# A nanobody against a Spirochaetota HMA domain-containing protein

The nanobody covers a patch of β-strands and adjoining loops on its target, an HMA domain-containing protein from Spirochaetota. This surface combines exposed hydrophobic side chains with polar residues and lysines.

Target sequence: MQEISLTLIKNSKSDLNRLNHTLENMEGLYEFNISKEENHLTAKIDQKLNAQHLINEINIHTGYKAF

Starting nanobody: QVQLVESGGGLVQAGGSLRLSCAASGNLYGVKAVGWYRQTPGSQRELVATILSEGGSFAGNTNYVDSVKGRFTISGDNAKNTVYLQMSSLKPEDTAVYYCNLVKEDPENDDWDDYWGQGTQVTVSS

Numbering is sequential along each chain and follows no antibody scheme. At the start, the binder's CDR1, CDR2 and nearby framework cover target strand residues Thr7, Ile9 and Phe67, while CDR3 reaches target Lys65 and the loop from Lys10 to Lys13. All structures and binding changes described here are computational predictions, not experimental observations. Each candidate is made from the current lead, initially the starting nanobody.

## 1. Ala33Pro

Binder Ala33, in CDR1, rests against target Phe67. The predicted grip of the Ala33Pro variant on the target loosens, and the starting design remains the lead.

No reliable pose emerges. Proline restricts the backbone and removes an amide hydrogen, which may distort this part of the binder.

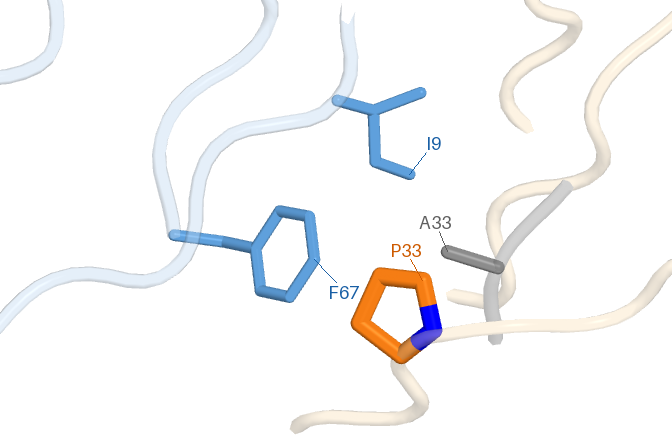
Ala33Pro near target Ile9 and Phe67, with the old side chain gray, the new one orange and target residues blue. Throughout, dashed lines are the polar contacts of just the one model drawn; a bond that most other predictions lack is treated as absent in the text.

## 2. Val103Thr + Glu105Asn

In the binder's CDR3, Val103 touches target Lys65 and Phe67, and Glu105 lies against target Asn11. Against the target, Val103Thr + Glu105Asn makes for a much better predicted binder, which becomes the current lead.

Thr103 keeps only the Lys65 contact, and Asn105 just grazes Asn11. Elsewhere, binder Glu46 gains a hydrogen bond to target Asn50 and contact with Gln52, while binder Asp110 shifts its packing from target Lys13 to Asn11. The binder may be settling differently as a whole, and neither replacement can be credited alone.

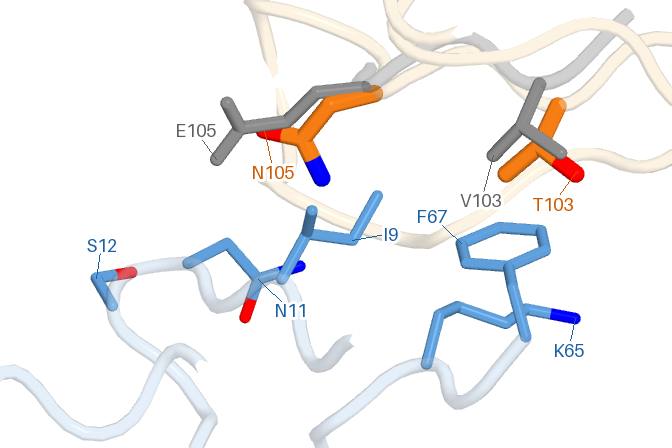
Val103Thr + Glu105Asn with target Ile9, Asn11, Ser12, Lys65 and Phe67.

## 3. Asp110Lys

Binder Asp110, in CDR3, nestles against target Asn11 and Ser12, hydrogen bonding to both. Swap in Asp110Lys and the binder is predicted to end up weaker than the current lead.

Lys110 loses those bonds and touches only target Lys13. A long, positive side chain probably cannot replace a short hydrogen bond acceptor, particularly beside another lysine.

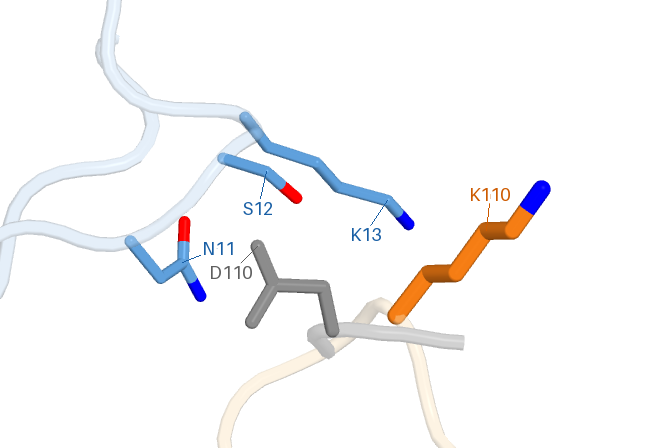
Asp110Lys beside target Asn11, Ser12 and Lys13.

## 4. Asp114Tyr

Binder Asp114, in CDR3, forms a salt bridge with target Lys65. The prediction for this candidate is that Asp114Tyr makes it bind the target far worse, so aspartate stays.

The variant cannot be placed with any certainty. Tyrosine is bulky and uncharged, so loss of the charge pair, perhaps with crowding, is a plausible cause.

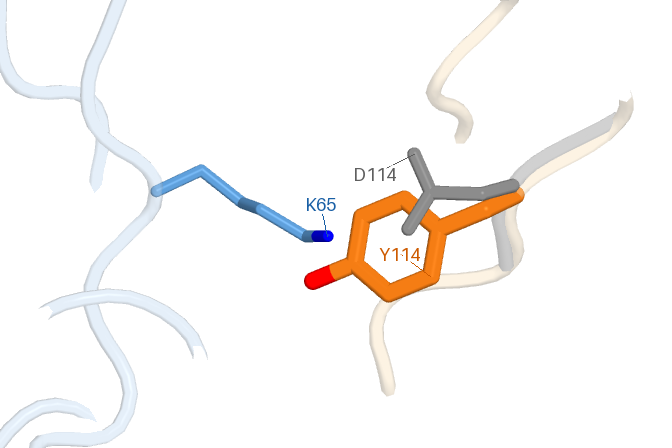
Asp114Tyr near target Lys65, with the variant laid onto the earlier design's pose.

## 5. Asp110Ala

This replacement removes the carboxylate of binder Asp110, the residue hydrogen bonded to target Asn11 and Ser12. With the current lead as the baseline, Asp110Ala lowers predicted affinity and is not kept.

Ala110 retains the backbone hydrogen bond to Asn11 and touches target Lys13, but no longer bonds to Ser12. Binder Asn109 also loses its backbone hydrogen bond to Lys13. Since alanine and lysine both fall short, the aspartate's own interactions probably matter.

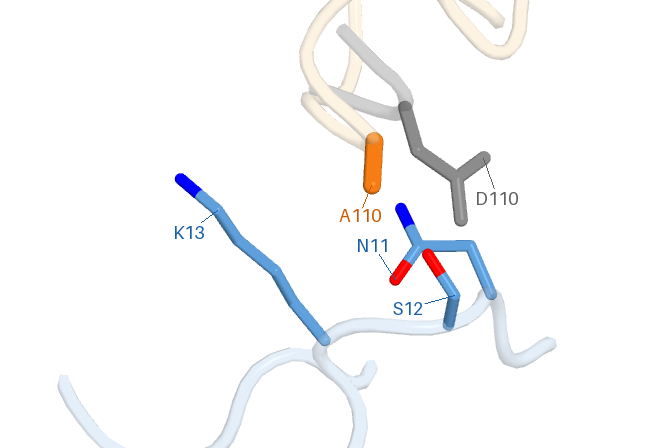
Asp110Ala beside target Asn11, Ser12 and Lys13.

## 6. Leu52Glu + Asn105Glu

Binder Leu52, in CDR2, leans on target Ile9, while Asn105 in CDR3 brushes target Asn11. The modelled grip of the Leu52Glu + Asn105Glu variant loosens greatly, and neither replacement is carried forward.

There is no dependable pose to inspect. A charge beside hydrophobic Ile9 could be costly, as could restoring the original glutamate at 105, but these effects cannot be separated.

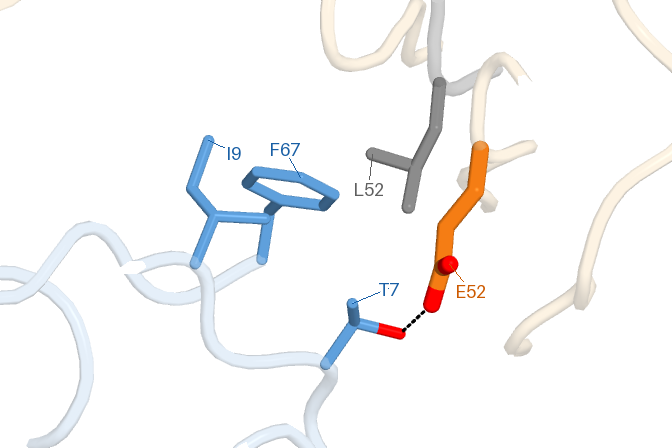
Leu52Glu with target Thr7, Ile9 and Phe67.

## 7. Thr50Glu

Binder Thr50, in CDR2, sits against target Phe67. Thr50Glu makes for a much worse predicted binder against this target, leaving the lead unchanged.

Glu50 still touches Phe67, and binder Trp112 gains contact with target Tyr64. However, binder Gln44 loses its hydrogen bond to target Asn56, and binder Glu46 parts from target Asn50 and Gln52. A carboxylate probably suits the aromatic surface poorly and may shift the framework away.

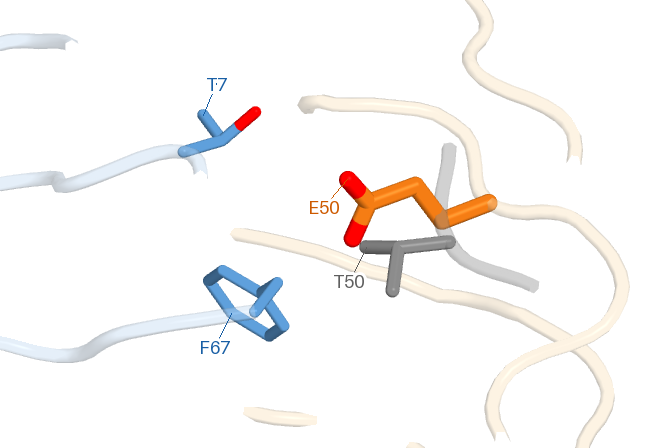
Thr50Glu with target Thr7 and Phe67.

## 8. Asn105His

Binder Asn105 makes only glancing contact with target Asn11. Swap in Asn105His and the binder ends up far weaker in the prediction, so asparagine stays.

His105 touches Asn11 just as lightly, so the contacts do not explain the drop. The larger ring might fit the CDR3 loop less well.

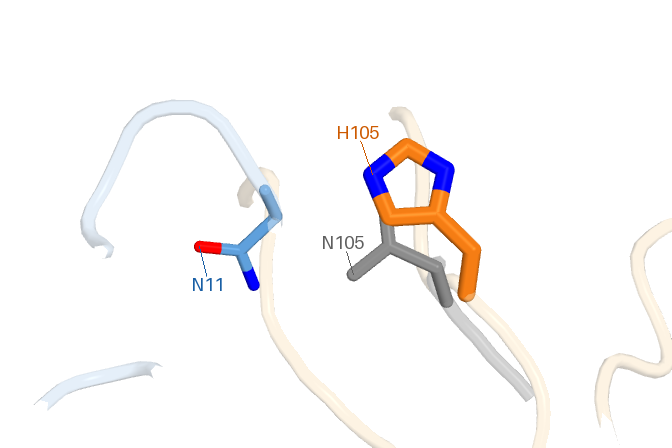
Asn105His next to target Asn11.

## 9. Thr50Val

Binder Thr50 contacts target Phe67, and this replacement exchanges its hydroxyl for a methyl group. By computation, Thr50Val makes the nanobody bind the target better, and the candidate becomes the current lead.

Val50 still lies against Phe67, with no contact changes elsewhere. Valine keeps threonine's branched shape without a polar group to bury. Together with the glutamate result, this suggests a preference for a nonpolar neighbour for Phe67.

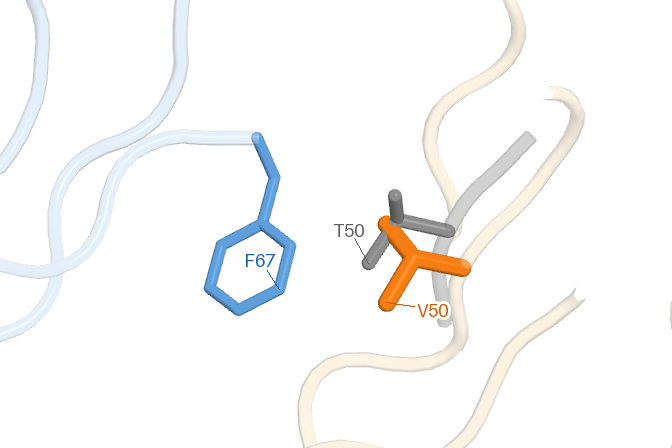
Thr50Val next to target Phe67.

## 10. Trp112Phe

Binder Trp112, in CDR3, lies among target Ile9, Lys10, Asn11 and Lys65 and hydrogen bonds to the backbone of target Gly63. Relative to the current lead, Trp112Phe lowers computed affinity and is set aside.

Phe112 touches the same packing partners but lacks the indole NH and loses the Gly63 bond. That loss, or the smaller ring, probably outweighs a firmer contact from binder Thr103 to Lys65 and a new hydrogen bond from binder Asn105 to Asn11.

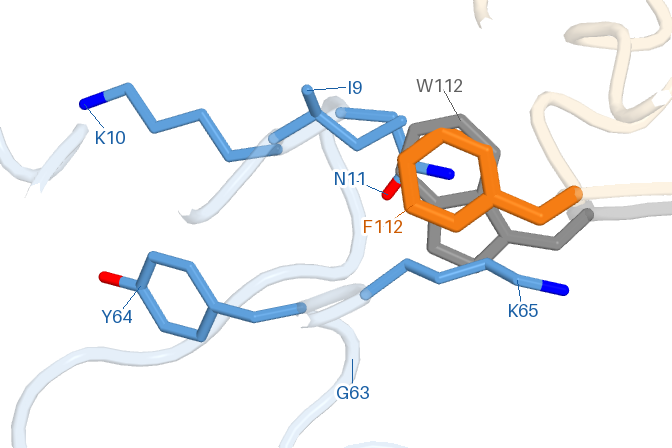
Trp112Phe among target Ile9, Lys10, Asn11, Gly63, Tyr64 and Lys65.

## 11. Trp112Tyr

Here a phenol replaces the indole of binder Trp112, which spans from target Ile9, Lys10 and Asn11 to Gly63 and Lys65. The grip of the Trp112Tyr variant is predicted to loosen sharply, and the lead stands.

Tyr112 reaches only Ile9 and Asn11. Binder Asp110 also loses its hold on Asn11 and its bond to the backbone of target Ser12. The hydroxyl apparently cannot stand in for the indole NH and may displace the loop.

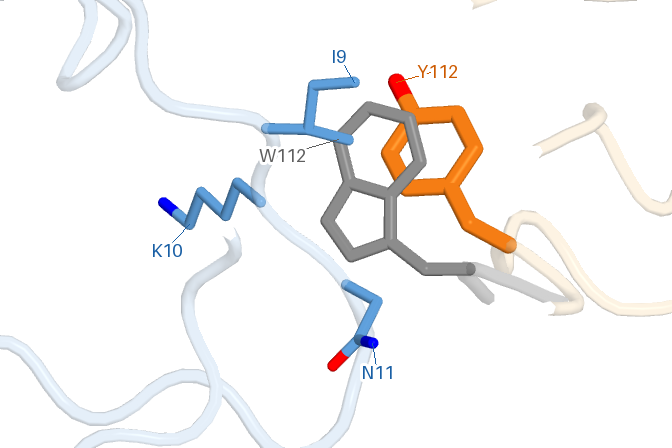
Trp112Tyr with target Ile9, Lys10 and Asn11, with the old binder laid onto the new pose.

## 12. Thr103Pro + Asp110Asn

In the current lead, Thr103 skims target Lys65 and Asp110 hydrogen bonds to target Asn11 and Ser12. Against the target, Thr103Pro + Asp110Asn is expected to make for a far worse binder, and both are dropped.

The bound arrangement is too uncertain to read. Proline may bend CDR3, and asparagine removes a charge near target Lys13; either or both could be responsible.

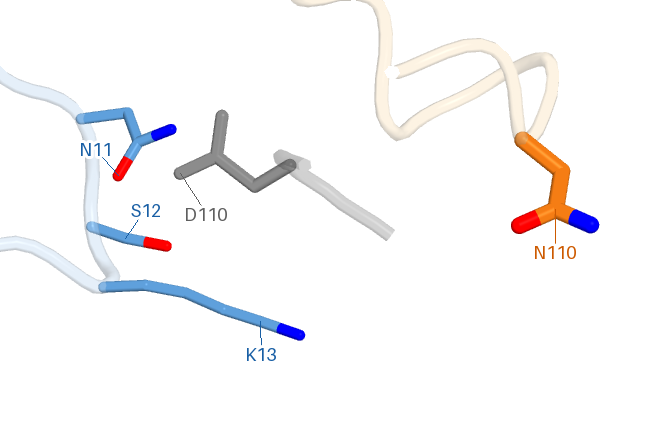
Asp110Asn near target Asn11, Ser12 and Lys13, with the variant laid onto the earlier design's pose.

## 13. Thr103Ser + Asn105Thr

Binder Thr103 and Asn105 lightly touch target Lys65 and Asn11, respectively. Swap in Thr103Ser + Asn105Thr and the nanobody is predicted to bind much like the current lead, which is retained.

Both light contacts persist, although binder Asp110 no longer rests against Asn11. These positions seem to tolerate other small, neutral, polar side chains, at least in this combination.

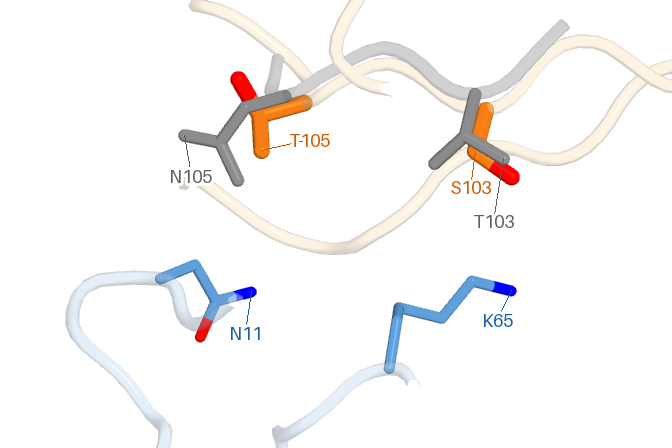
Thr103Ser + Asn105Thr with target Asn11 and Lys65.

## 14. Asn105Asp

Binder Asn105, at the fringe of target Asn11, here takes on a negative charge with little change in shape. According to the model, Asn105Asp makes the nanobody bind the target worse, so it is not adopted.

Asp105 hydrogen bonds to Asn11, and binder Thr103 settles against target Lys65. Yet binder Asp110 loses its contacts with Asn11 and its bond to the target Ser12 backbone. The aspartates may repel each other, so the new bond comes at the expense of existing ones.

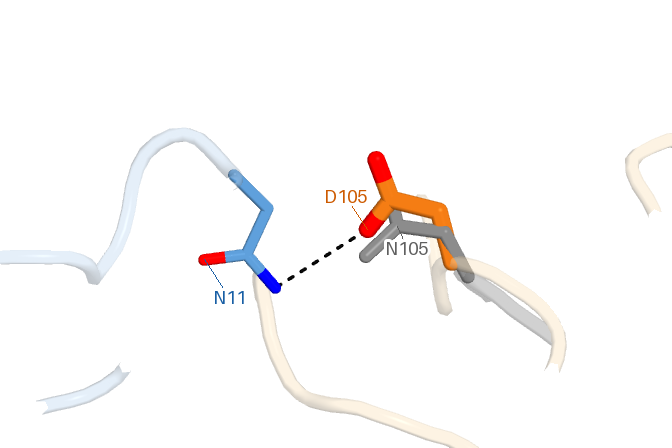
Asn105Asp next to target Asn11.

## 15. Trp112Asn

A small amide replaces binder Trp112, which contacts target Ile9, Lys10, Asn11, Gly63 and Lys65. With the current lead as the baseline, Trp112Asn greatly lowers predicted affinity, and tryptophan stays.

No trustworthy pose results. Asparagine can donate a hydrogen bond but probably lacks the reach and broad surface of the indole.

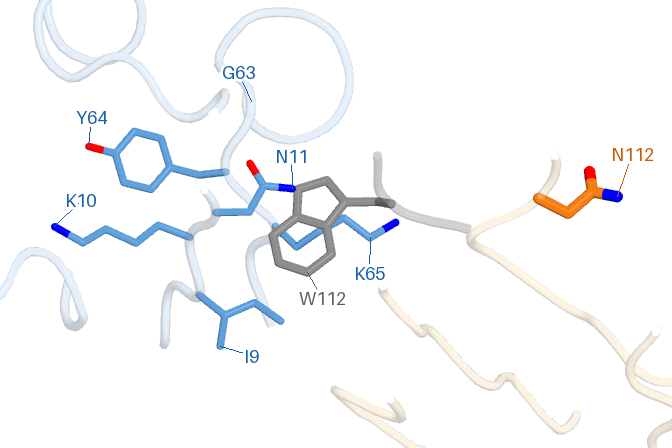
Trp112Asn among target Ile9, Lys10, Asn11, Gly63, Tyr64 and Lys65, with the variant laid onto the earlier design's pose.

## 16. Lys32Glu

Binder Lys32, in CDR1, only just reaches target Ile9. The predicted grip of the Lys32Glu variant tightens, and it becomes the current lead.

Glu32 sits more fully against Ile9, and binder Leu52 moves from target Phe67 to Ile9. Binder Leu47 gains contact with target Ile55, and binder Asn63 adds a hydrogen bond to the backbone of target Ser5. The charge reversal may suit this lysine-bearing surface, although Glu32 forms no salt bridge.

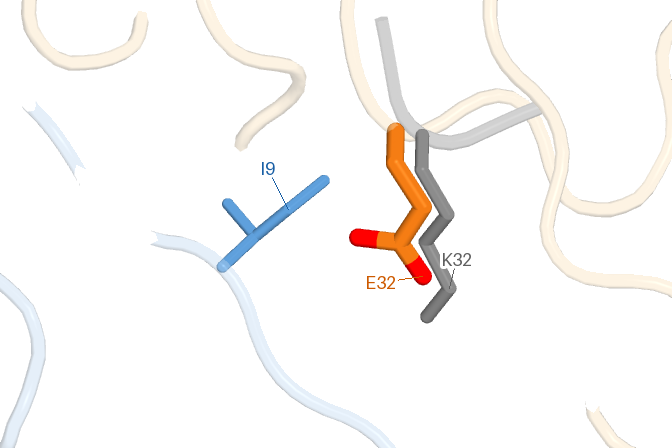
Lys32Glu next to target Ile9.

## The resulting design

The best design carries Lys32Glu + Thr50Val + Val103Thr + Glu105Asn. It is predicted to bind far better than the starting nanobody, though its modelled interface is only moderately certain.

Final sequence: QVQLVESGGGLVQAGGSLRLSCAASGNLYGVEAVGWYRQTPGSQRELVAVILSEGGSFAGNTNYVDSVKGRFTISGDNAKNTVYLQMSSLKPEDTAVYYCNLTKNDPENDDWDDYWGQGTQVTVSS

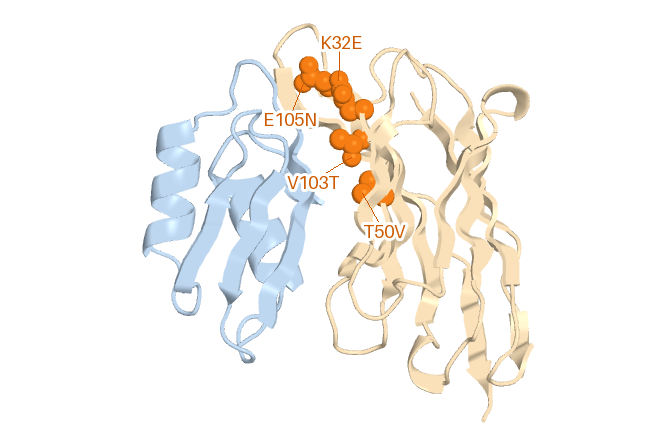
The whole final complex, with the target pale blue, the binder pale orange and side chains that differ from the start as orange spheres.

## What this target wants from a binder

In CDR3, the predictions favor tryptophan at 112 for broad packing and a hydrogen bond to target Gly63, aspartate at 110 for target Asn11 and Ser12, and aspartate at 114 opposite target Lys65. Small, neutral, polar residues suit binder positions 103 and 105.

Over the strands, they favor alanine at 33 and valine at 50 against target Phe67, and glutamate at 32 beside target Ile9. Binder Leu52 also covers Ile9, but is never changed alone. The salt bridge from binder Asp111 to target Lys13 and the framework contacts around target Gln52 are present but not directly tested.

The predictions argue against a charge at 50, histidine or aspartate at 105, smaller substitutes for Trp112, and giving up the aspartates at 110 or 114. They also disfavor proline at 33 and, less certainly because they come only in paired replacements, proline at 103 and glutamate at 52.